# Fitting an antibody to a bacterial JAB1/MPN/MOV34 protein

How can a binder cover greasy side chains without stranding the charges beside them? This site, on a bacterial JAB1/MPN/MOV34 metalloenzyme domain-containing protein, presents a loop tryptophan next to acidic residues, and a helix bearing proline and phenylalanine among polar neighbours. Burying such rings is generally favorable, but polar groups that lose their water need new partners.

Target sequence: MTARLQLKREDLERIHRQAEAEYPAECCGILTVGAASDLSRVHPCGNIQGRLHHEDPAQYPREPRIAYFIDPKEQFDIISAAERSGGRVSGFYHSHIDCEAYFSDEDKERAMAWDEPAYADAVYFVVSVFAGKIRGSGKAFGWQSESRDFSEVESEIFE

Starting antibody Fv: VH: QVQLVQSGAEVKKPGASVKVSCKASGYFSFALALHWVRQAPGQGLEWMGYIIRLFGKTKYNEKFKGKATMTSDTSASTAYMELSSLRSDDTAVYYCARAATSSSRYAAYWGQGTTVTVSS VL: DIVMTQSPSTLSASVGDRVTITCKASQSVSKKLAWYQQKPGKAPKLLISDATKLDSGVPSRFSGSGSGTEFTLTISSLQPDDFATYFCQQVSRSSATFGQGTKLEIK

This is the structural model for those sequences.
């Protein structure tokens, strides 16, 4: 089964506003679905990479302009709440700053737990912000078990 | 800094079960791989499996499937490893060990070990 | 499952000696290999990750080399604190198997 992203227009716009507002830091967040729907709900998250870089540059050498880190407690709470209501995590999103939306080797590595995807059915939605303004709607990426790599997947935007 | 504190020594009879706890300090411990490793007296290290509580992921060494169960509490602050149907050859020191970062698979931090003795 | 075989099982050496411990994998693990030191009654200590990278605080007399199926741990000038048991561990796949250990004893 090939993963795909399904969002309401208003939720896509929420992601875009977050990405512009947090420029020049990468924004990030979590997508969830309910028990009977494939339509994703948006959960904006804080990017704590700047704090981690300041506190421990040896372990976290990248600055928030080129990296993001969702607070693990925040992530755990969002995913747990979705599961309690019969849903699940459907994806993650982040922004790229002054560069195109693509799924980097670093993004792929972050999506893995050991040698398996952390969330095999999740989509990773990347938006691009140039000089504080969104460029394009974004690109979604998903795990392909046959090739054992991530590739672009379809996005559907609902009005 | 990072500390892993394990529950105390246990003496059990064959057929019983035992549950070893591991409390990992540090802001991100539940987002990192936590390994369980055993060492029988005079023997080498034997990897039992790992748990990453944030992702709800567990992986067992096939040898320990059905024998060992790795869990965590609802706050994800404490991890547990339970052994069922104990035999005398389950007598060993059991370690928990944690990766240093989310991209590392290596056991950088180790608990003090929990001695489990199974004797009639 | 990947089998890790260490040699020798026991090594006797004197302070100041150069010692080499070998670890062989039953199939390629690329560079996904670690070395640990363990003293009696204590938990193992990580020495080297990714075949060659010294962990923080590990003396520079320790070095690692190799890739694929064959790896070495070298201690360039043995010190009294280095008498211990050494383990290799592969982490290349969904498992994390250890070698059987090498006991380094004072001669």
């Amino acid at each position: 089964m090939t993963a795909r992203l399904q969002l309401k227009r208003e939720d896509l716009e929420r992601i875009h506003r977050q990405a512009e507002a947090e420029y020049p830091a990468e924004c990030c967040g979590i997508l969830t679905v309910g028990a009977a729907s494939d339509l994703s709900r948006v959960h904006p998250c804080g990017n704590i990479q700047g704090r981690l870089h300041h506190e421990d540059p040896a372990q976290y050498p990248r600055e928030p302009r080129i990296a993001y880190f969702i607070d693990p407690k925040e992530q755990f709470d969002i995913i747990s709440a979705a599961e309690r209501s019969g849903g699940r995590v459907s994806g993650f999103y982040h922004s790229h700053i002054d560069c195109e939306a693509y799924f980097s080797d670093e993004d792929k590595e972050r999506a893995m737990a050991w040698d398996e995807p952390a969330y095999a059915d999740a989509v990773y939605f990347v938006v691009s912000v140039f000089a504080g303004k969104i460029r394009g709607s974004g690109k979604a990426f998903g795990w392909q078990s046959e090739s054992r790599d991530f590739s672009e997947v379809e996005s559907e935007i609902f009005e | 800094q990072v500390q892993l504190v394990q529950s105390g020594a246990e003496v059990k009879k064959p057929g019983a079960s035992v549950k070893v706890s591991c409390k990992a300090s540090g802001y991100f411990s539940f987002a990192l791989a936590l390994h369980w490793v055993r060492q029988a007296p005079g023997q080498g290290l034997e990897w039992m499996g790992y748990i990453i509580r944030l992702f709800g992921k567990t992986k067992y060494n096939e040898k320990f499937k059905g024998k060992a169960t790795m869990t965590s509490d609802t706050s994800a602050s404490t991890a547990y490893m339970e052994l069922s149907s104990l035999r005398s050859d389950d007598t060993a020191v059991y370690y928990c060990a944690r990766a240093a970062t989310s991209s590392s698979r290596y056991a950088a931090y180790w608990g003090q070990g929990t001695t489990v003795t199974v004797s009639s | 499952d990947i089998v890790m075989t260490q040699s020798p099982s026991t090594l006797s050496a004197s302070v100041g000696d150069r010692v080499t411990i070998t670890c062989k994998a039953s199939q390629s693990v690329s560079k996904k290999l670690a070395w640990y030191q363990q003293k009696p009654g204590k938990a193992p200590k990580l020495l080297i990750s990714d075949a060659t990278k010294l962990d923080s605080g590990v003396p520079s007399r320790f070095s690692g080399s190799g890739s694929g199926t064959e790896f070495t741990l070298t201690i360039s000038s043995l010190q009294p604190d280095d008498f211990a048991t050494y383990f290799c561990q592969q982490v290349s796949r969904s498992s994390a198997t250890f070698g059987q250990g090498t006991k380094l004893e004072i001669k």

Every structure and outcome here is computed, and none rests on a binding measurement. Numbering runs sequentially along each chain. Binder residues are marked VH or VL, and unmarked residues belong to the target. Each design is made from, and compared with, the best so far, called the reference.

## VL S94L

The backbone of VL Ser94 hydrogen-bonds to Asp115. What does leucine do here?

The design is about level by the score, so the reference stays. VL Leu94 lies against Trp114 and VH Lys57 gains a salt bridge with Glu116, but the backbone bonds from VL positions 93 and 94 disappear. Gains and losses may cancel.

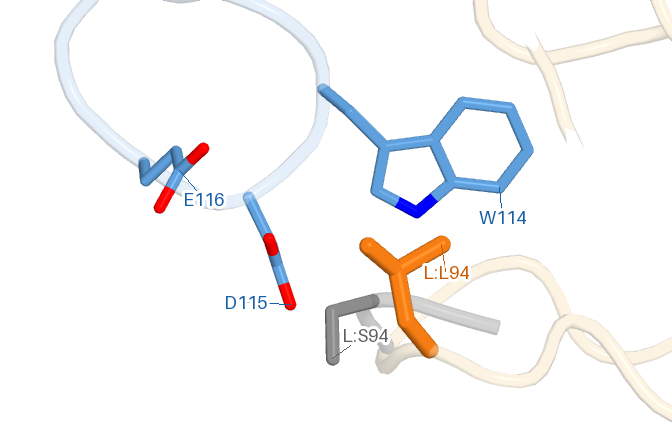
VL S94L, with the old side chain in gray, the new one in orange, and target Trp114, Asp115 and Glu116 in blue. These views use one predicted model apiece and draw its polar contacts as dashes; only those that persist from model to model count as bonds in the text.

## VH A31L

VH Ala31 rests against Pro72. How does the larger leucine fare?

It comes out behind in the prediction. Leucine keeps Pro72 and also reaches Phe69, so the contacts alone do not explain the loss. Its bulk may be awkward to accommodate.

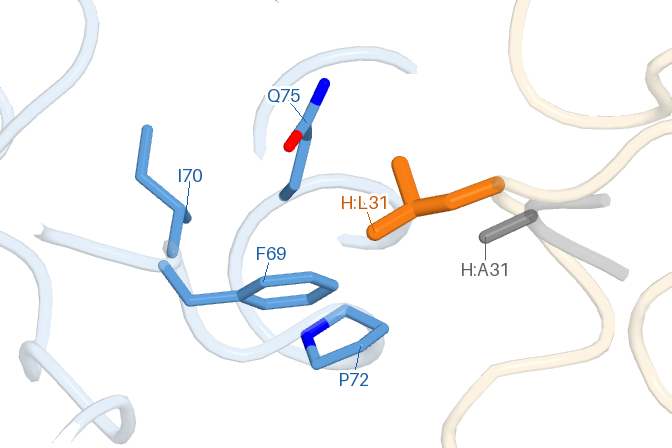
VH A31L beside target Phe69, Ile70, Pro72 and Gln75.

## VH L54Y

VH Leu54 sits against Gln75 and Phe76 on the helix. What follows from substituting tyrosine?

This design is far inferior by the score. It cannot be placed reliably on the target, so its contacts are unknown. A long, rigid ring may not fit where leucine does.

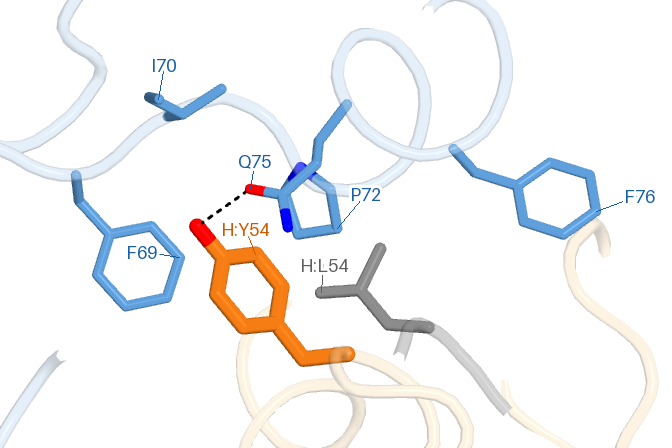
VH L54Y near target Pro72, Gln75 and Phe76.

## VH A33F

VH Ala33 only grazes Trp114. What happens with phenylalanine?

The design comes out ahead in the prediction and becomes the reference. VH Phe33 meets both Ala113 and Trp114. Its ring probably fills space that a methyl group leaves open, burying more nonpolar surface.

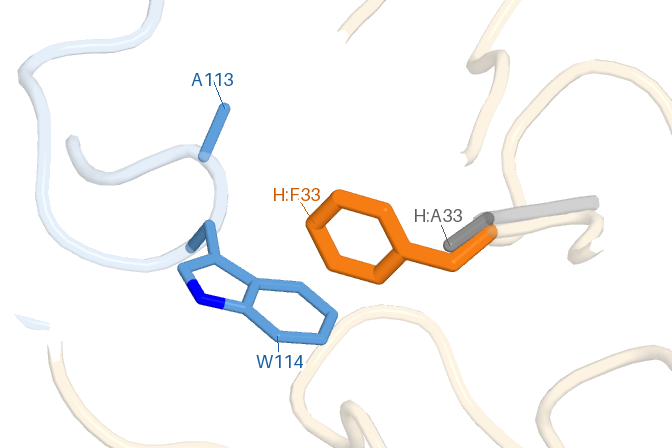
VH A33F with target Ala113 and Trp114.

## VH F33N and VH R105H

VH Phe33 covers Ala113 and Trp114, while VH Arg105 lies against Trp114 and hydrogen-bonds to its backbone. How do asparagine and histidine compare?

The pair falls far behind in the prediction. VH His105 still contacts and hydrogen-bonds to Trp114, but VH Asn33 finds no lasting partner. VL Val91 also leaves Trp114, although VH Trp47 reaches it. Losing the phenyl ring is a plausible cause, but the two changes are not separated.

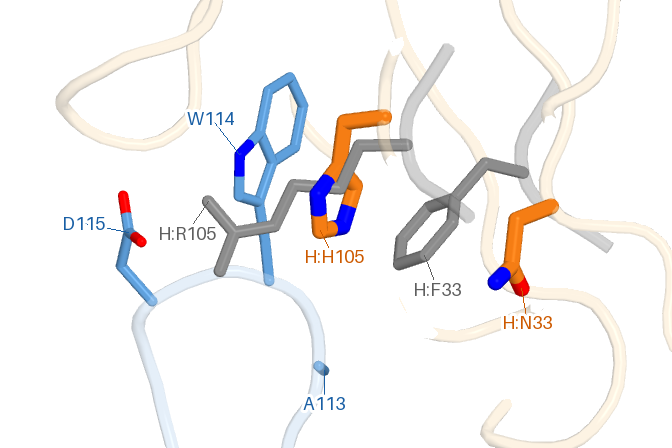
VH F33N and VH R105H around target Ala113, Trp114 and Asp115.

## VH R53H and VH K59E

VH Arg53 leans on Phe76, and VH Lys59 has no regular target contact. What if they become histidine and glutamate?

By the score the result is far inferior, and no dependable complex emerges. Shortening the side chain beside Phe76 could matter, as could making the binder more negative near an acidic loop.

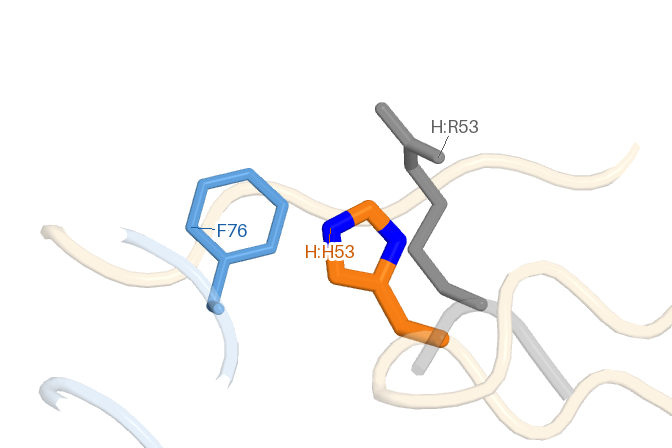
VH R53H next to target Phe76.

## VH K57L

In the reference, VH Lys57 lies along Ala113 and Ala118. How does leucine suit these small nonpolar neighbours?

It is inferior by the score. VH Leu57 merely brushes Ala113, Pro117 and Ala118, though VH Ala76 gains contact with Phe76. Lysine's long, flexible chain may reach a surface that branched leucine cannot.

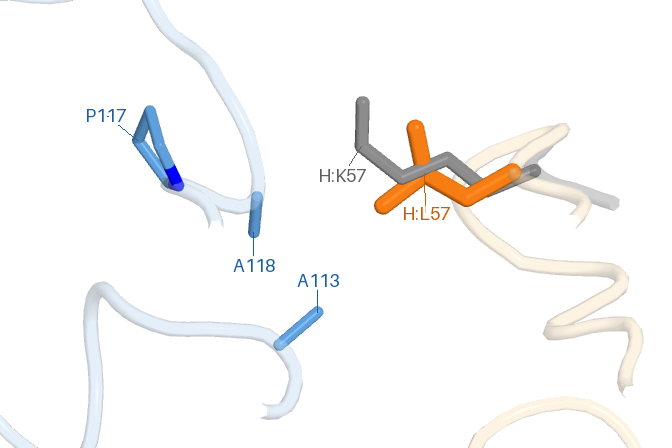
VH K57L beside target Ala113, Pro117 and Ala118.

## VH K59E and VL S94D

VH Lys59 has no steady partner, and VL Ser94 bonds through its backbone to Asp115. What is the effect of making both acidic?

The design comes out far behind in the prediction, with no trustworthy placement. Repulsion from Asp115 and Glu116 is a reasonable inference. VH K59E has now appeared in two large losses, though never alone.

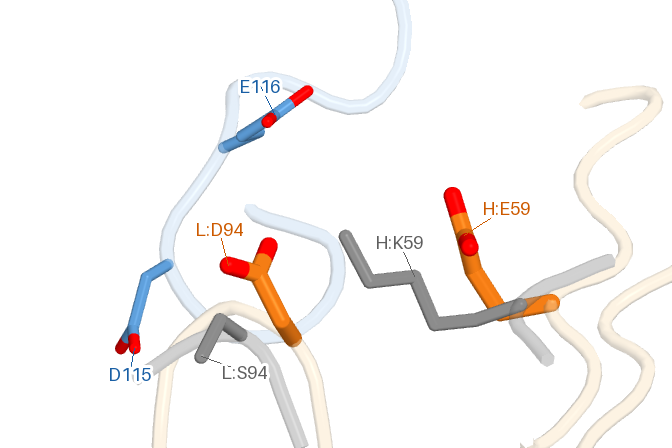
VL S94D and VH K59E with target Asp115 and Glu116.

## VL R93L

VL Arg93 makes only glancing contact with Trp114 and Asp115 in the reference. Where does leucine leave the design?

It is far inferior by the score, and its position on the target is uncertain. The old contacts do not explain so large a loss. Arginine's charge may complement the acidic loop from a distance.

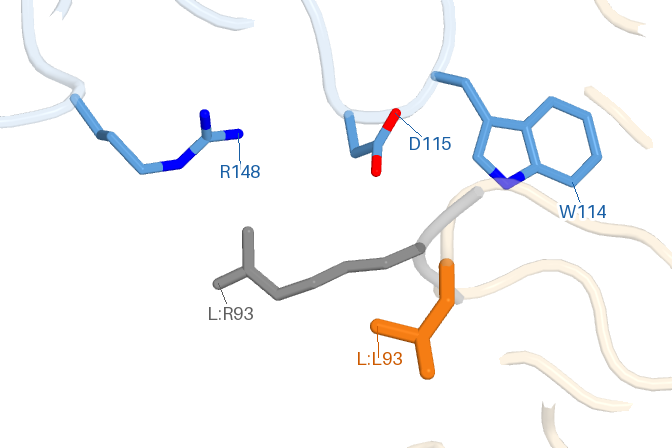
VL R93L near target Trp114, Asp115 and Arg148.

## VH F28S and VH Y50N

VH Phe28 touches Pro72, and VH Tyr50 touches Trp114. What do small polar residues do in their place?

They put the design far behind in the prediction, without a reliable docking arrangement. Removing a ring from each patch probably sacrifices nonpolar burial, though each change's share is unknown.

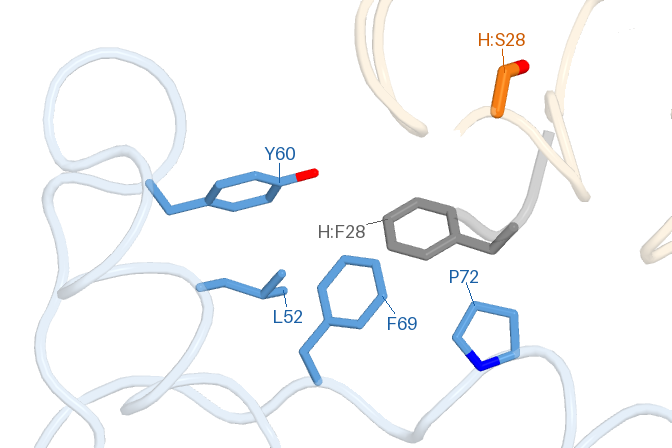
VH F28S laid onto the reference's pose, with target Leu52, Tyr60, Phe69 and Pro72.

## VH Y50W and VH K57H

VH Tyr50 borders Trp114, and VH Lys57 contacts Ala113 and Ala118. How do tryptophan and histidine perform?

Together they are inferior by the score. VH Trp50 retains Trp114, while VH His57 touches Ala118 and bonds to its backbone but gives up Ala113. Phe76 exchanges VH Arg53 for VH Ala76. The new rings may alter how the loop sits, but neither can be singled out.

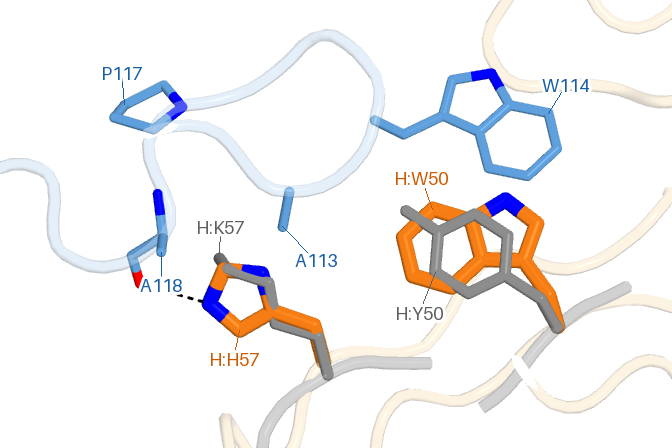
VH Y50W and VH K57H among target Ala113, Trp114, Pro117 and Ala118.

## VH F55Y and VL S95T

VH Phe55 nestles against Ala113, Ala118 and Tyr119, while VL Ser95 skims Trp114. What comes of adding a hydroxyl to one and a methyl to the other?

The design is superior by the score, and both changes join VH A33F in the new reference. Both residues keep the same contacts, which leaves the gain unexplained. Tyrosine may suit a partly exposed edge, or threonine may steady its loop.

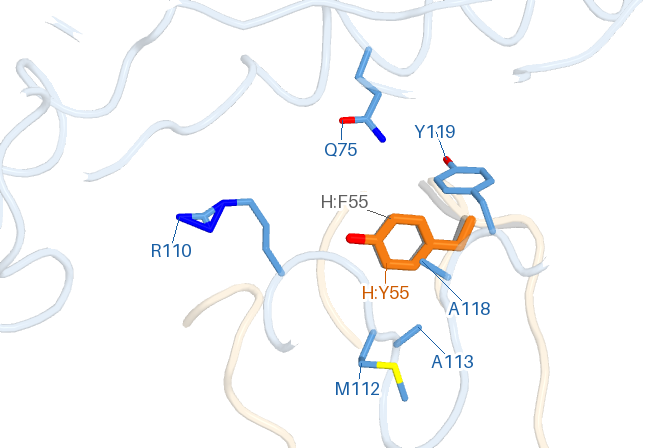
VH F55Y with target Ala113, Ala118, Tyr119 and nearby residues.

## VH S103K and VL S94N

VH Ser103 lacks a consistent contact, and VL Ser94 now just grazes Trp114 and Asp115. How do lysine and asparagine fare?

The prediction puts this design behind. VH Lys103 scarcely reaches Glu109, while VL Asn94 meets Trp114 and makes a backbone bond to Asp115. VH Arg105 gains a salt bridge with Asp115, and the backbone bond of VL Arg93 moves there from Trp114. The added polar contacts may not repay the cost of shedding water.

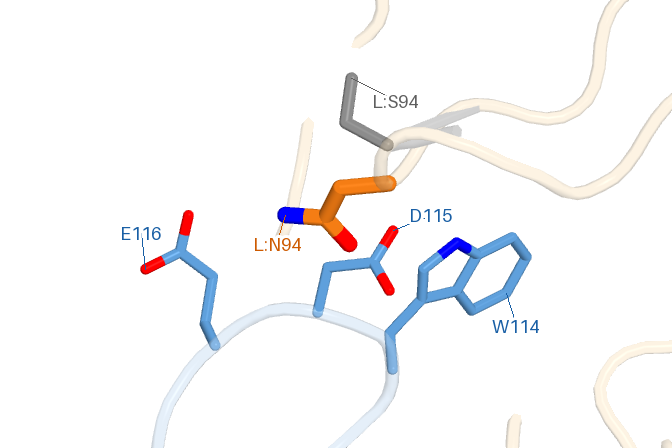
VL S94N beside target Trp114, Asp115 and Glu116.

## VH G56K and VH S104G

Neither VH Gly56 nor VH Ser104 steadily touches the target. What happens when they become lysine and glycine?

The combination is far inferior by the score. VH Lys56 forms a salt bridge with Glu83, and VH Gly104 brushes Trp114. However, Trp114 loses its hydrogen bonds with VH Arg105 and VL Arg93 and its contact with VL Ala96. That loosening probably outweighs the new bridge.

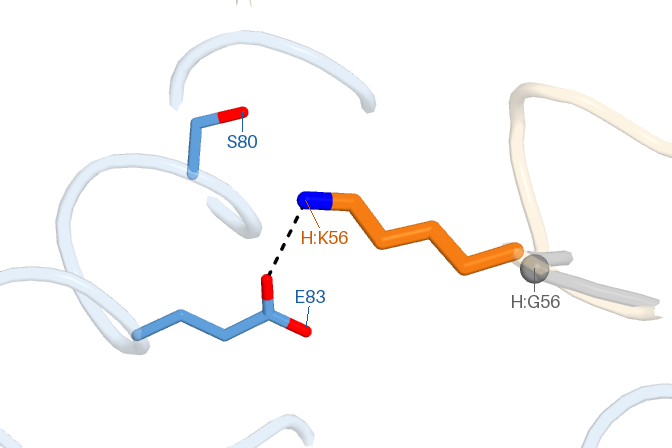
VH G56K with target Ser80 and Glu83.

## VH G56K

VH Gly56 has no lasting target contact in the reference. What does lysine do alone?

It comes out roughly even in the prediction and is not kept. VH Lys56 again pairs with Glu83 and also touches Phe76, and an exposed salt bridge may simply add little. The previous loss therefore points to VH S104G, alone or in combination, perhaps through greater loop flexibility.

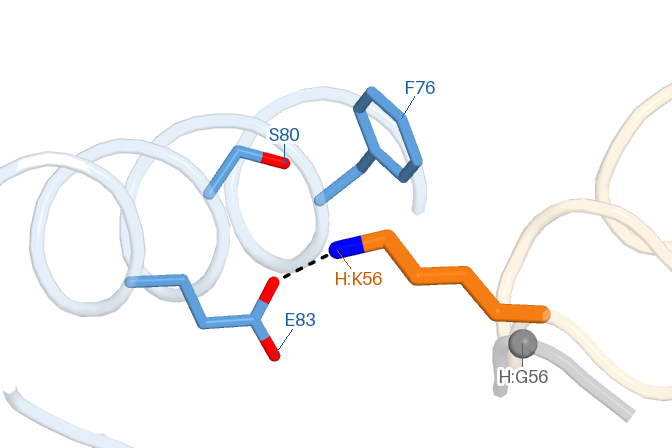
VH G56K near target Phe76, Ser80 and Glu83.

## VL V91G

VL Val91 presses against Trp114. What follows from removing its side chain?

The design lands far behind in the prediction. VL Gly91 makes a backbone bond to Trp114 and other contacts form nearby, but Trp114 loses VH Phe33 and its hydrogen bond with VH Arg105. VH Arg53 also leaves Phe76. Valine probably helps seat the tryptophan against the VH side of the pocket.

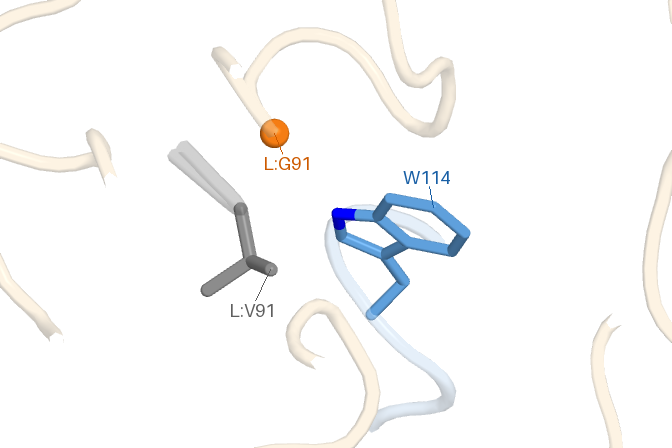
VL V91G next to target Trp114.

## VH L54T and VH R105F

VH Leu54 contacts Gln75 and Phe76, while VH Arg105 flanks Trp114 and bonds to its backbone. How do threonine and phenylalanine compare?

By the score they are far inferior. The binder shifts, with VH Thr54 now touching Tyr119 and bonding to the Ala118 backbone. VH Phe105 meets Trp114 without a hydrogen bond. VH Tyr27 loses its bond to Asp71, and VH Phe28 and VH Phe30 leave Pro72. Either change may remove an anchor that sets the binder's orientation.

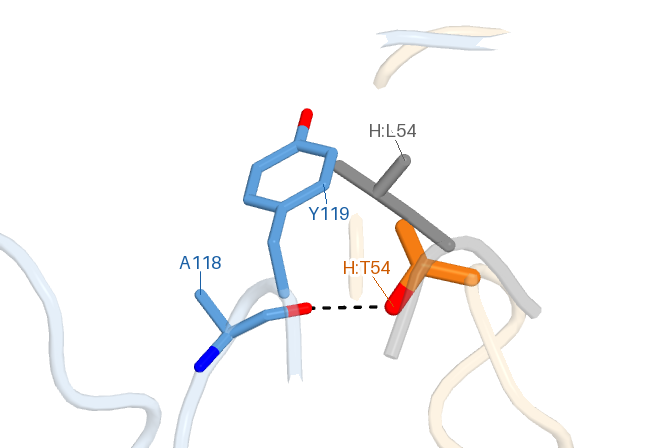
VH L54T, with the old binder laid onto the new pose, near target Ala118 and Tyr119.

## VH A33F, VH F55Y and VL S95T together

The best design carries these three changes. It comes out far ahead of the start in the prediction, and its interface is modelled with confidence.

Final sequences: VH: QVQLVQSGAEVKKPGASVKVSCKASGYFSFALFLHWVRQAPGQGLEWMGYIIRLYGKTKYNEKFKGKATMTSDTSASTAYMELSSLRSDDTAVYYCARAATSSSRYAAYWGQGTTVTVSS VL: DIVMTQSPSTLSASVGDRVTITCKASQSVSKKLAWYQQKPGKAPKLLISDATKLDSGVPSRFSGSGSGTEFTLTISSLQPDDFATYFCQQVSRSTATFGQGTKLEIK

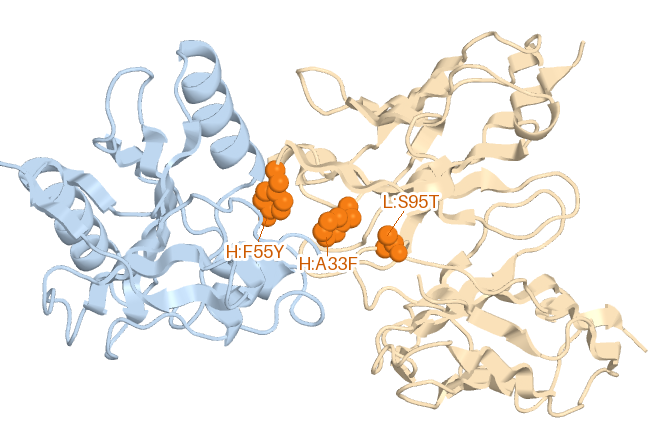
The whole final complex, with the target in pale blue, the binder in pale orange and the side chains that differ from the start as orange spheres.

The predictions favor an aromatic and aliphatic pocket around Trp114, built from VH Phe33, VH His35, VH Tyr50, VL Val91 and VL Ala96. VH Arg105 and the backbone of VL Arg93 add hydrogen bonds. Next to it, Ala113 and Ala118 are covered by an aromatic ring at VH position 55 and the long chain of VH Lys57.

At the helix, the favored design surrounds Pro72 with VH Phe28, VH Phe30 and the small VH Ala31. VH Arg53 and the medium-sized VH Leu54 meet Phe76, and VH Tyr27 bonds to nearby Asp71.

The predictions disfavor extra bulk at VH positions 31 and 54, loss of the VL Val91 side chain, and leucine in place of VH Lys57 or VL Arg93. Paired changes argue, less certainly, against acids near Asp115 and Glu116, glycine at VH position 104, and small polar replacements for interface rings. New salt bridges and hydrogen bonds do not ensure better predicted binding, least of all when the packing around Trp114 is disturbed.